Client: How does an antibody grip a surface where long, positively charged side chains sit among cysteines and small hydrophobic residues? That is the problem at this site on a DUF5817 domain-containing protein from Nitrososphaerota.

The target sequence is: MGRLYRIVRCSSCGNLQITSARKRFRCVRCGAVQDVSSVKPLYATEDSRRARMVLAELKSRGRISGFRKPAGMKRG

The starting antibody Fv is: VH: EVQLVQSGAEVKKPGESLKISCKGSGYTLTYSLIGWVRQMPGKGLEWMGIIYPELGFTRYSPSFQGQVTISADKSITTAYLQWSSLKASDTAMYYCARVDFDDEGLEILLWGQGTLVTVSS VL: DIVMTQTPLSSPVTLGQPASISCRSSQSLLTSDGTNIFSWLQQRPGQPPRLLIYEGSNRASGVPDRFSGSGAGTDFTLKISRVEAEDVGVYYCMQDFKGTWTFGGGTKVEIK

Backbone model:
């Protein structure tokens, strides 16, 4: 039974992070608590290494001009 | 089981530096926020700040901003609270506490045993 | 800033009788799906605080069922149905919803 890793954006401060939580996650930057059901994940996978790679890609593209989908991410 | 173990009691003089520790077991620091809380003798609980040790992000209570340093070393699952120059008014019990929502553990708020700091001439 | 106002400051109670403690938050502690990010803590004499109730109404592991939490949003109540000698101590409400932590001022429960 694999754990599902989601990339989520904090609705309070905009930080991106990985969560495997099923109900609620806490932002690692600002500490705000949010429901997993209230956010649309940007990416999801059962592979924690892949989740970390995609997160790094998303953060590098977002630094200059705001968030954009990384090149090479699998759609869908 | 997850535990937070704090460093032992300290007796110091005003002006001395001090760094106290809060060591977690298992995955305590990986997906956890660690908070520091002061309790002055006979008084209530005061939040000092939090740290996310995995990334080193900190947030301080306005009352403690600039008065203490919160840090962590994730390689040894330990958070720290540090003073550069202690005052007699820093005499208190200091607790660390962990919050965690990522693993859906049984306890979502866990407290350390406390570290008594006594600052006197 | 979220302010937590706790009453009473002291609750002397006859052994075996109920106790009730109230806490009011200056802002709602509900998440978008209706979960309260609110806790009750117990601190027995000479001990660290321990989690008693989380999410407003859920008992932490090992907490007897004579403890119950109720309320939502801004108003919360802790009840002890029959106070026992080991319930002596100070009780705190706590929020950690928006990344800051705030505690109520505490309620001392003692046997009269």
């Amino acid at each position: 039974m694999g754990r599902l890793y989601r990339i989520v954006r904090c609705s309070s401060c905009g930080n991106l992070q990985i969560t495997s939580a099923r109900k609620r996650f806490r932002c690692v930057r600002c500490g705000a608590v949010q429901d997993v059901s209230s956010v649309k994940p940007l990416y999801a996978t059962e592979d924690s290494r892949r989740a970390r790679m995609v997160l790094a890609e998303l953060k590098s593209r977002g630094r200059i001009s705001g968030f954009r989908k990384p090149a090479g991410m699998k759609r869908g | 089981e997850v535990q937070l173990v704090q460093s032992g009691a300290e007796v110091k003089k005003p002006g001395e530096s001090l760094k106290i520790s809060c060591k977690g077991s298992g995955y305590t620091l990986t997906y956890s926020l660690i908070g520091w809380v002061r309790q002055m003798p006979g008084k209530g609980l005061e939040w000092m700040g939090i740290i996310y040790p995995e990334l080193g992000f900190t947030r301080y209570s306005p009352s403690f901003q600039g008065q203490v340093t919160i840090s962590a070393d994730k390689s040894i699952t330990t958070a720290y609270l540090q003073w550069s120059s202690l005052k007699a008014s820093d005499t208190a019990m200091y607790y660390c506490a962990r919050v965690d929502f990522d693993d859906e553990g049984l306890e979502i708020l866990l407290w350390g045993q406390g570290t008594l700091v006594t600052v006197s001439s | 800033d979220i302010v937590m106002t706790q009453t009473p400051l002291s609750s002397p109670v006859t052994l075996g009788q109920p106790a009730s403690i109230s806490c009011r938050s200056s802002q709602s502690l509900l998440t978008s799906d209706g979960t309260n990010i609110f806790s009750w803590l117990q601190q027995r004499p000479g001990q660290p605080p321990r989690l008693l109730i989380y999410e407003g109404s859920n008992r932490a592991s090992g907490v007897p069922d004579r403890f119950s939490g109720s309320g939502a949003g801004t108003d919360f109540t802790l009840k002890i149905s029959r106070v026992e000698a080991e319930d002596v101590g100070v009780y705190y409400c706590m929020q950690d919803f928006k990344g800051t932590w705030t505690f109520g001022g505490g309620t001392k429960v003692e046997i009269k």

Consultant: It has to accommodate charged and nonpolar groups at close quarters. The structures here are computed, not measured, and each change's effect is inferred from how a prediction model rates the interface. HC and LC mark the binder's heavy and light chains, each numbered sequentially rather than by an antibody scheme. Every candidate is built on the template, meaning the best design so far, and compared with it.

Client: What does LC K98Y do in CDR-L3?

Consultant: Predicted binding is improved, and this candidate becomes the template. The starting design cannot be placed reliably on the target, so there are no lysine contacts to compare. LC Tyr98 only grazes target Ala32, which explains little. Removing a positive charge near a basic surface may be what helps.

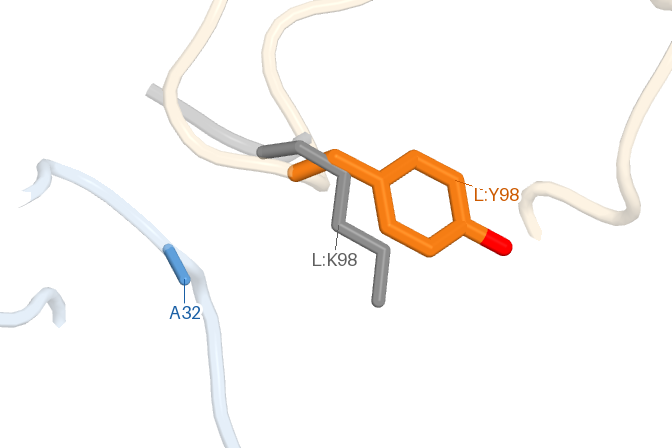
LC K98Y beside target Ala32, with the old side chain gray, the new one orange and the target's residues blue. Only one of the repeated predictions is pictured each time, with dashes for its possible hydrogen bonds; the text goes by what most predictions agree on, which may be fewer bonds.

Client: And HC Y52N, in CDR-H2?

Consultant: It is favored by the calculation and carried forward. The tyrosine rests against target Val28, whereas HC Asn52 hydrogen-bonds to that residue's backbone and lies against target Arg29. Nearby, HC Ile50 and Phe57 gain contact with target Cys30, and HC Leu55 with target Arg29. In exchange, HC Leu33 and Val99 leave target Arg26, and HC Arg59 loses a hydrogen bond to the target Cys30 backbone. The smaller, polar side chain probably lets the loop settle more snugly.

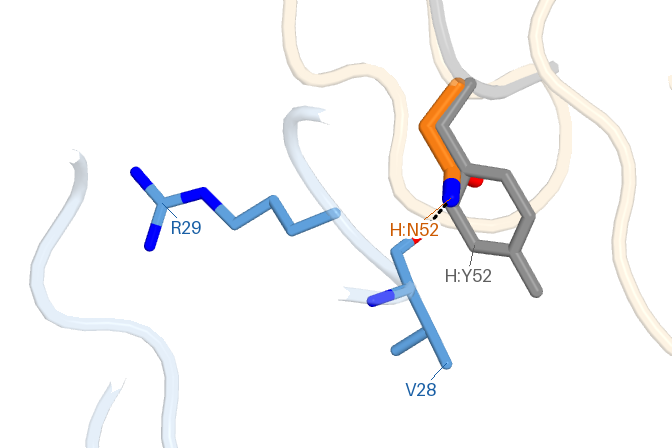
HC Y52N with target Val28 and Arg29, the old binder laid onto the new pose.

Client: What about HC F57Y + HC V99L together?

Consultant: The pair is predicted to stabilize the complex, so both join the template. In CDR-H2, HC Tyr57 covers target Arg29 and Cys30, just as phenylalanine does. In CDR-H3, HC Leu99 reaches target Arg26, where the shorter valine has no lasting contact. That extra reach is a plausible explanation, but neither change appears alone, so neither can take the credit.

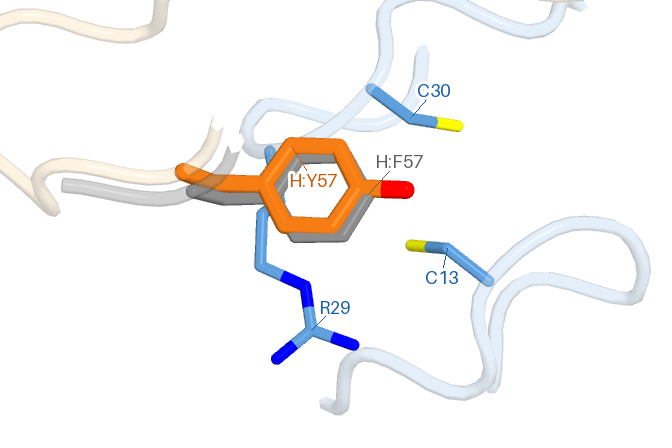
HC F57Y with target Cys13, Arg29 and Cys30.

Client: How does HC D103P fare in CDR-H3?

Consultant: Predicted binding is reduced, and the aspartate stays. It skims the target stretch from Ile18 to Ala21, while proline makes no consistent contact. CDR-H2 also trades contacts, with HC Ile50 and Arg59 coming away from target Cys30. Proline removes a polar group and restricts the backbone, and either could hurt here.

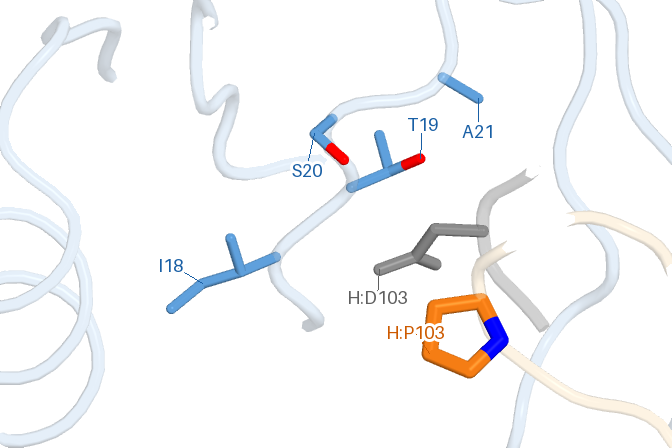
HC D103P with target Ile18, Thr19, Ser20 and Ala21.

Client: Back in CDR-H2, what happens with HC R59Y?

Consultant: It is strongly disfavored by the calculation and is dropped. HC Arg59 hydrogen-bonds to target Ser12 and leans on target Cys30. Tyrosine keeps the cysteine contact and reaches target Met73, but the hydrogen bond disappears and the binder shifts, taking HC Tyr31 off target Val28. Arginine's long reach and polar tip seem to help set the binder's orientation.

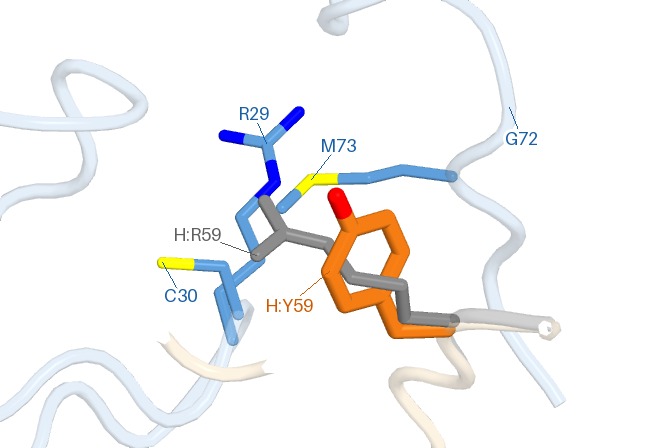
HC R59Y with target Arg29, Cys30, Gly72 and Met73, the old binder laid onto the new pose.

Client: HC F101E puts an acid into CDR-H3. What follows?

Consultant: The change is predicted to destabilize the complex, so the template keeps phenylalanine. Its ring spreads across target Arg26, Cys27 and Val28. Glutamate forms a salt bridge with that arginine but gives up the rest of the patch. A broad nonpolar face is apparently worth more here than a charge pair, perhaps because burying a carboxylate means stripping away its water.

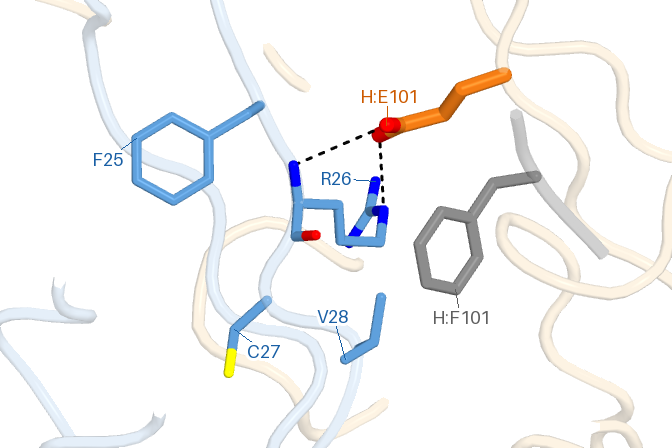
HC F101E with target Phe25, Arg26, Cys27 and Val28.

Client: What is the result of LC D33I, in CDR-L1?

Consultant: Predicted binding is sharply reduced, and the change is not kept. LC Asp33 lies against target Lys23 and makes a salt bridge with target Arg24, although it is also near the like-charged target Asp35. Isoleucine instead contacts that target aspartate, hydrogen-bonding to it through its own backbone, and the pose moves. Relieving the repulsion does not appear to repay the loss of the salt bridge.

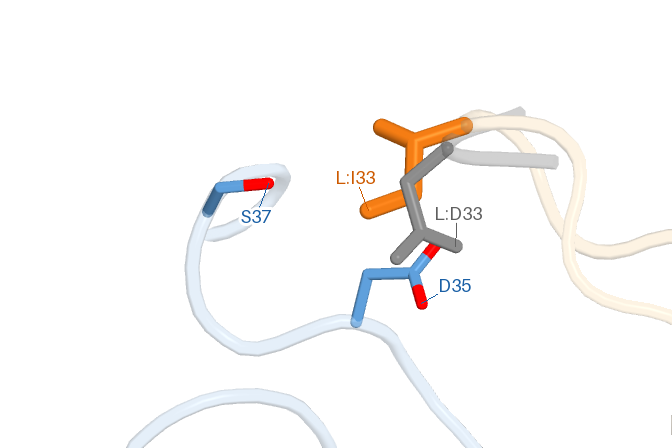
LC D33I with target Asp35 and Ser37, the old binder laid onto the new pose.

Client: And LC G99V, in CDR-L3?

Consultant: The calculation disfavors it, so glycine remains. LC Gly99 sits lightly beside target Cys30, Gly31 and Ala32. Valine presses on the cysteine, but HC Ile50 and Arg59 lose their hold on it, and HC Arg59 also loses its hydrogen bond to target Ser12. Despite some new contacts elsewhere, the added bulk probably displaces a better heavy-chain arrangement.

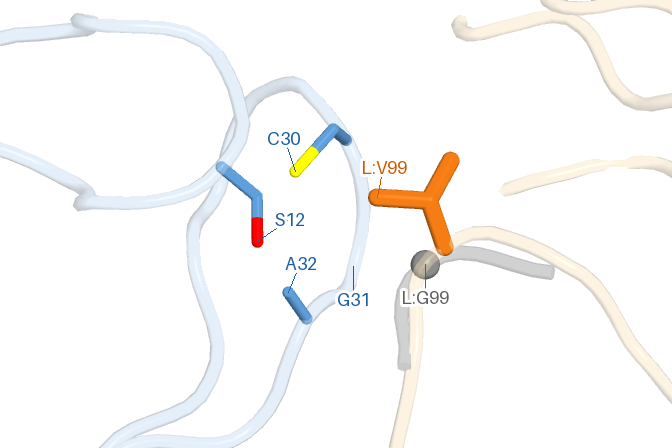
LC G99V with target Ser12, Cys30, Gly31 and Ala32.

Client: How does the candidate with HC L99Y + LC E55Y compare?

Consultant: Predicted binding is essentially unchanged, and the template stays as it is. HC Tyr99 keeps leucine's contact with target Arg26 and adds a hydrogen bond to it. In CDR-L2, LC Tyr55 merely brushes target Arg24, with which the glutamate forms a salt bridge. A gain may be cancelling a loss, though both changes could also matter little.

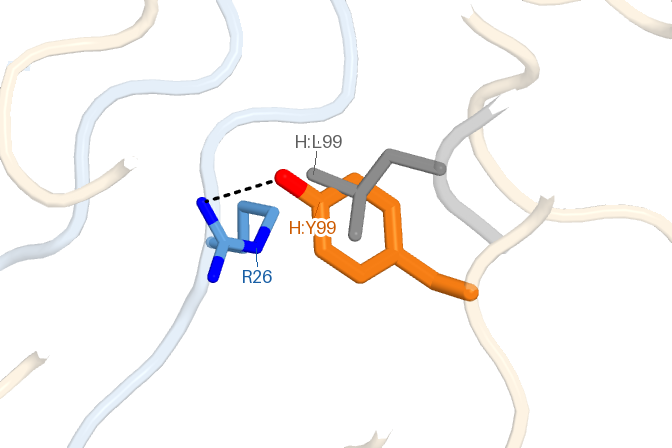
HC L99Y with target Arg26.

Client: What does HC E107F do in CDR-H3?

Consultant: It is predicted to destabilize the complex and is set aside. HC Glu107 forms a salt bridge with target Arg26, which phenylalanine hardly reaches. The binder repositions, and HC Asn52 loses its hydrogen bond to the target Val28 backbone. The charge pair may therefore help keep the wider interface aligned.

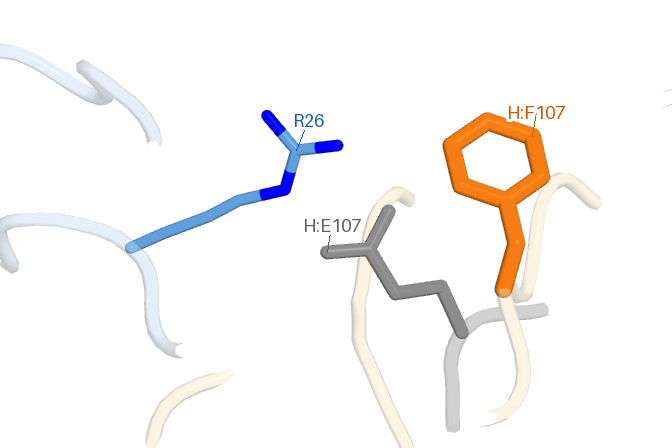
HC E107F with target Arg26, the old binder laid onto the new pose.

Client: And HC E104Q, in the same loop?

Consultant: This leaves predicted binding about unchanged, so the template retains glutamate. The salt bridge from HC Glu104 to target Arg3 gives way to faint glutamine contacts with target Arg3 and Ser20. Salt bridges are not all equally valuable, and this one may gain little over leaving both charges in water.

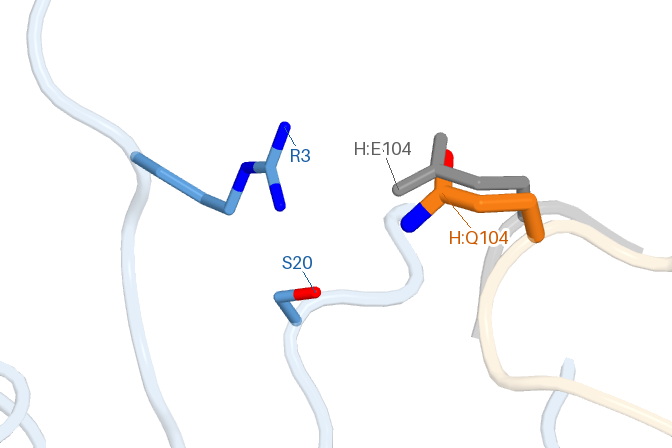
HC E104Q with target Arg3 and Ser20.

Client: What about its neighbor, with HC G105H?

Consultant: Predicted binding is improved, and the histidine enters the template. Glycine only just meets target Arg24. HC His105 lies along target Ala21, Lys23 and Arg24 and hydrogen-bonds to the backbone of that lysine and arginine. HC Asp103 also gains a hydrogen bond to the target Ser20 backbone and contact with target Ala21. The polar ring seems to fill unused space while satisfying exposed backbone groups.

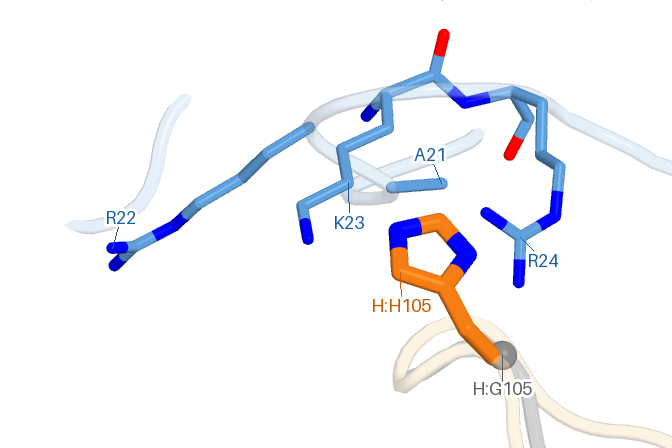
HC G105H with target Ala21, Arg22, Lys23 and Arg24.

Client: Returning to CDR-L1, how does LC D33W fare?

Consultant: It is predicted to destabilize the complex greatly and is not adopted. Tryptophan stays against target Lys23 and hydrogen-bonds to its backbone, but cannot replace aspartate's salt bridge to target Arg24. CDR-H3 loosens too: HC Asp103 loses a hydrogen bond to target Ser20, and HC His105 loses its bond to the target Lys23 backbone. The large ring may be competing with the histidine for that stretch.

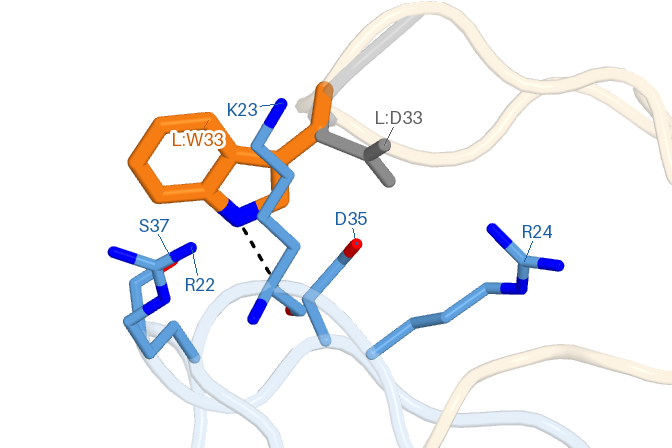
LC D33W with target Arg22, Lys23, Arg24, Asp35 and Ser37.

Client: What comes of HC L55N, in CDR-H2?

Consultant: The calculation disfavors it, and leucine stays. HC Leu55 rests on target Arg29, while asparagine makes only glancing contact. Some contacts form elsewhere, but HC Asp103 loses hydrogen bonds to target Thr19 and the Ser20 backbone. Arginine has a hydrocarbon stem beneath its charged tip, which plausibly suits leucine better than a short amide.

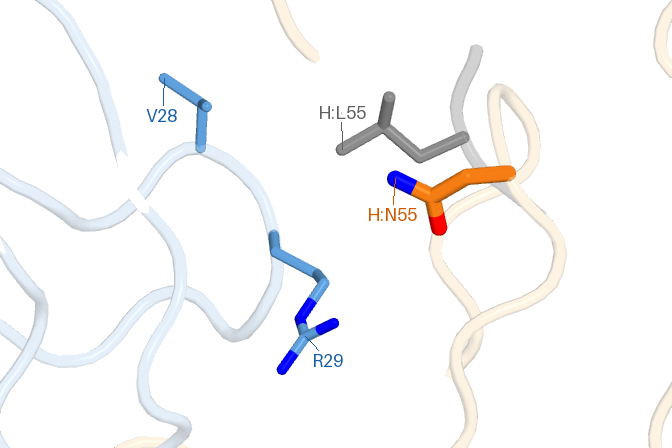
HC L55N with target Val28 and Arg29.

Client: And a small polar residue in CDR-L1, with LC D33S?

Consultant: Predicted binding is reduced, so the template keeps aspartate. Serine hydrogen-bonds to target Asp35 in place of the like-charge encounter, but abandons target Lys23 and the salt bridge to target Arg24. Isoleucine, tryptophan and serine all lose that bridge, which points to the charge as the useful feature. Nonpolar bulk may explain why the first two fare worse.

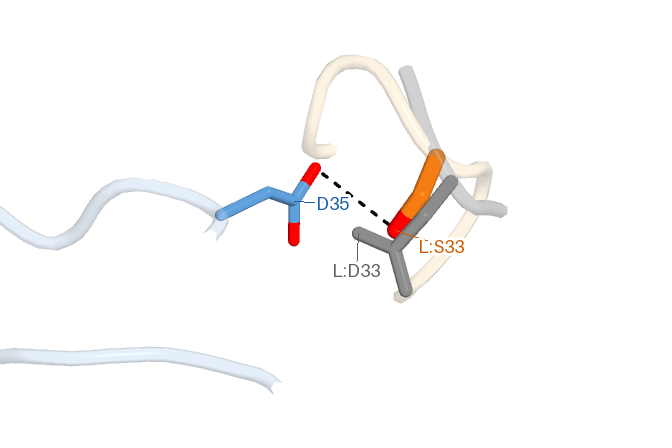
LC D33S with target Asp35.

Client: What does HC Y57L do in CDR-H2?

Consultant: Predicted binding is roughly unchanged, and tyrosine is retained. Leucine preserves the contact with target Arg29 but not with target Cys30, and HC Leu55 slips off that arginine. The contacts do not explain why these losses cost so little, but an aromatic ring appears to be optional here.

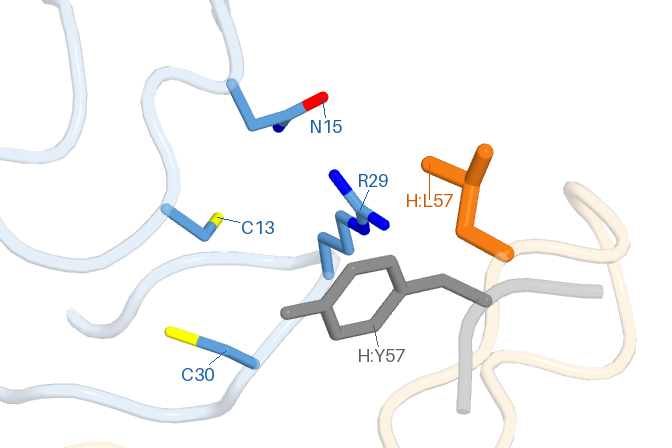
HC Y57L with target Cys13, Asn15, Arg29 and Cys30.

Client: Which design ranks best overall?

Consultant: The one carrying LC K98Y + HC Y52N + HC F57Y + HC V99L + HC G105H. Its predicted binding is greatly improved over the start, and its interface is modelled with confidence.

Its sequence is: VH: EVQLVQSGAEVKKPGESLKISCKGSGYTLTYSLIGWVRQMPGKGLEWMGIINPELGYTRYSPSFQGQVTISADKSITTAYLQWSSLKASDTAMYYCARLDFDDEHLEILLWGQGTLVTVSS VL: DIVMTQTPLSSPVTLGQPASISCRSSQSLLTSDGTNIFSWLQQRPGQPPRLLIYEGSNRASGVPDRFSGSGAGTDFTLKISRVEAEDVGVYYCMQDFYGTWTFGGGTKVEIK

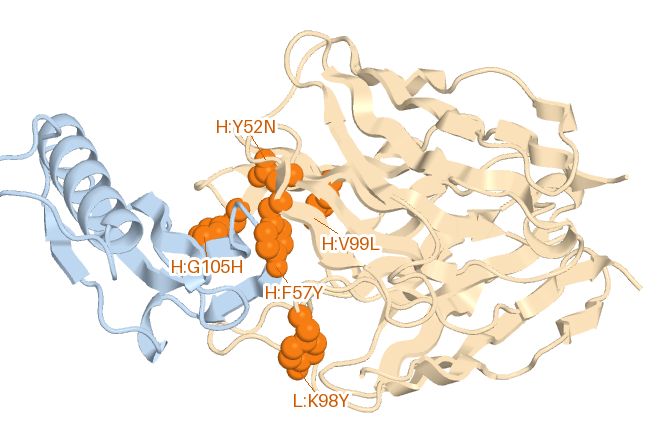
The whole final complex, with the target pale blue, the binder pale orange and the side chains that differ from the start as orange spheres.

Client: So what does this target want from a binder?

Consultant: The predictions favor well-placed acids facing target Arg24 and Arg26. The clearest cases are LC Asp33 and HC Glu107. LC Glu55 and Asp96 also form salt bridges to those arginines, though their individual worth is not isolated, and the charge on HC Glu104 seems dispensable.

They also favor nonpolar surface along target Arg26 to Cys30, notably from HC Phe101 and Leu55, with HC Leu99 alongside and either tyrosine or leucine at HC position 57. Polar side chains do well where they reach a hydrogen-bond partner: HC Asn52 and His105 at the target's backbone, and HC Arg59 at target Ser12. Tyrosine is preferred to lysine at LC position 98.

What the predictions disfavor is removing the acid at LC 33 or HC 107, especially with bulk added at LC 33, and replacing HC Arg59 with tyrosine. They also count against proline at HC 103, valine in place of LC Gly99, and trading the nonpolar contacts of HC Leu55 or Phe101 for polar ones, even when a new salt bridge results.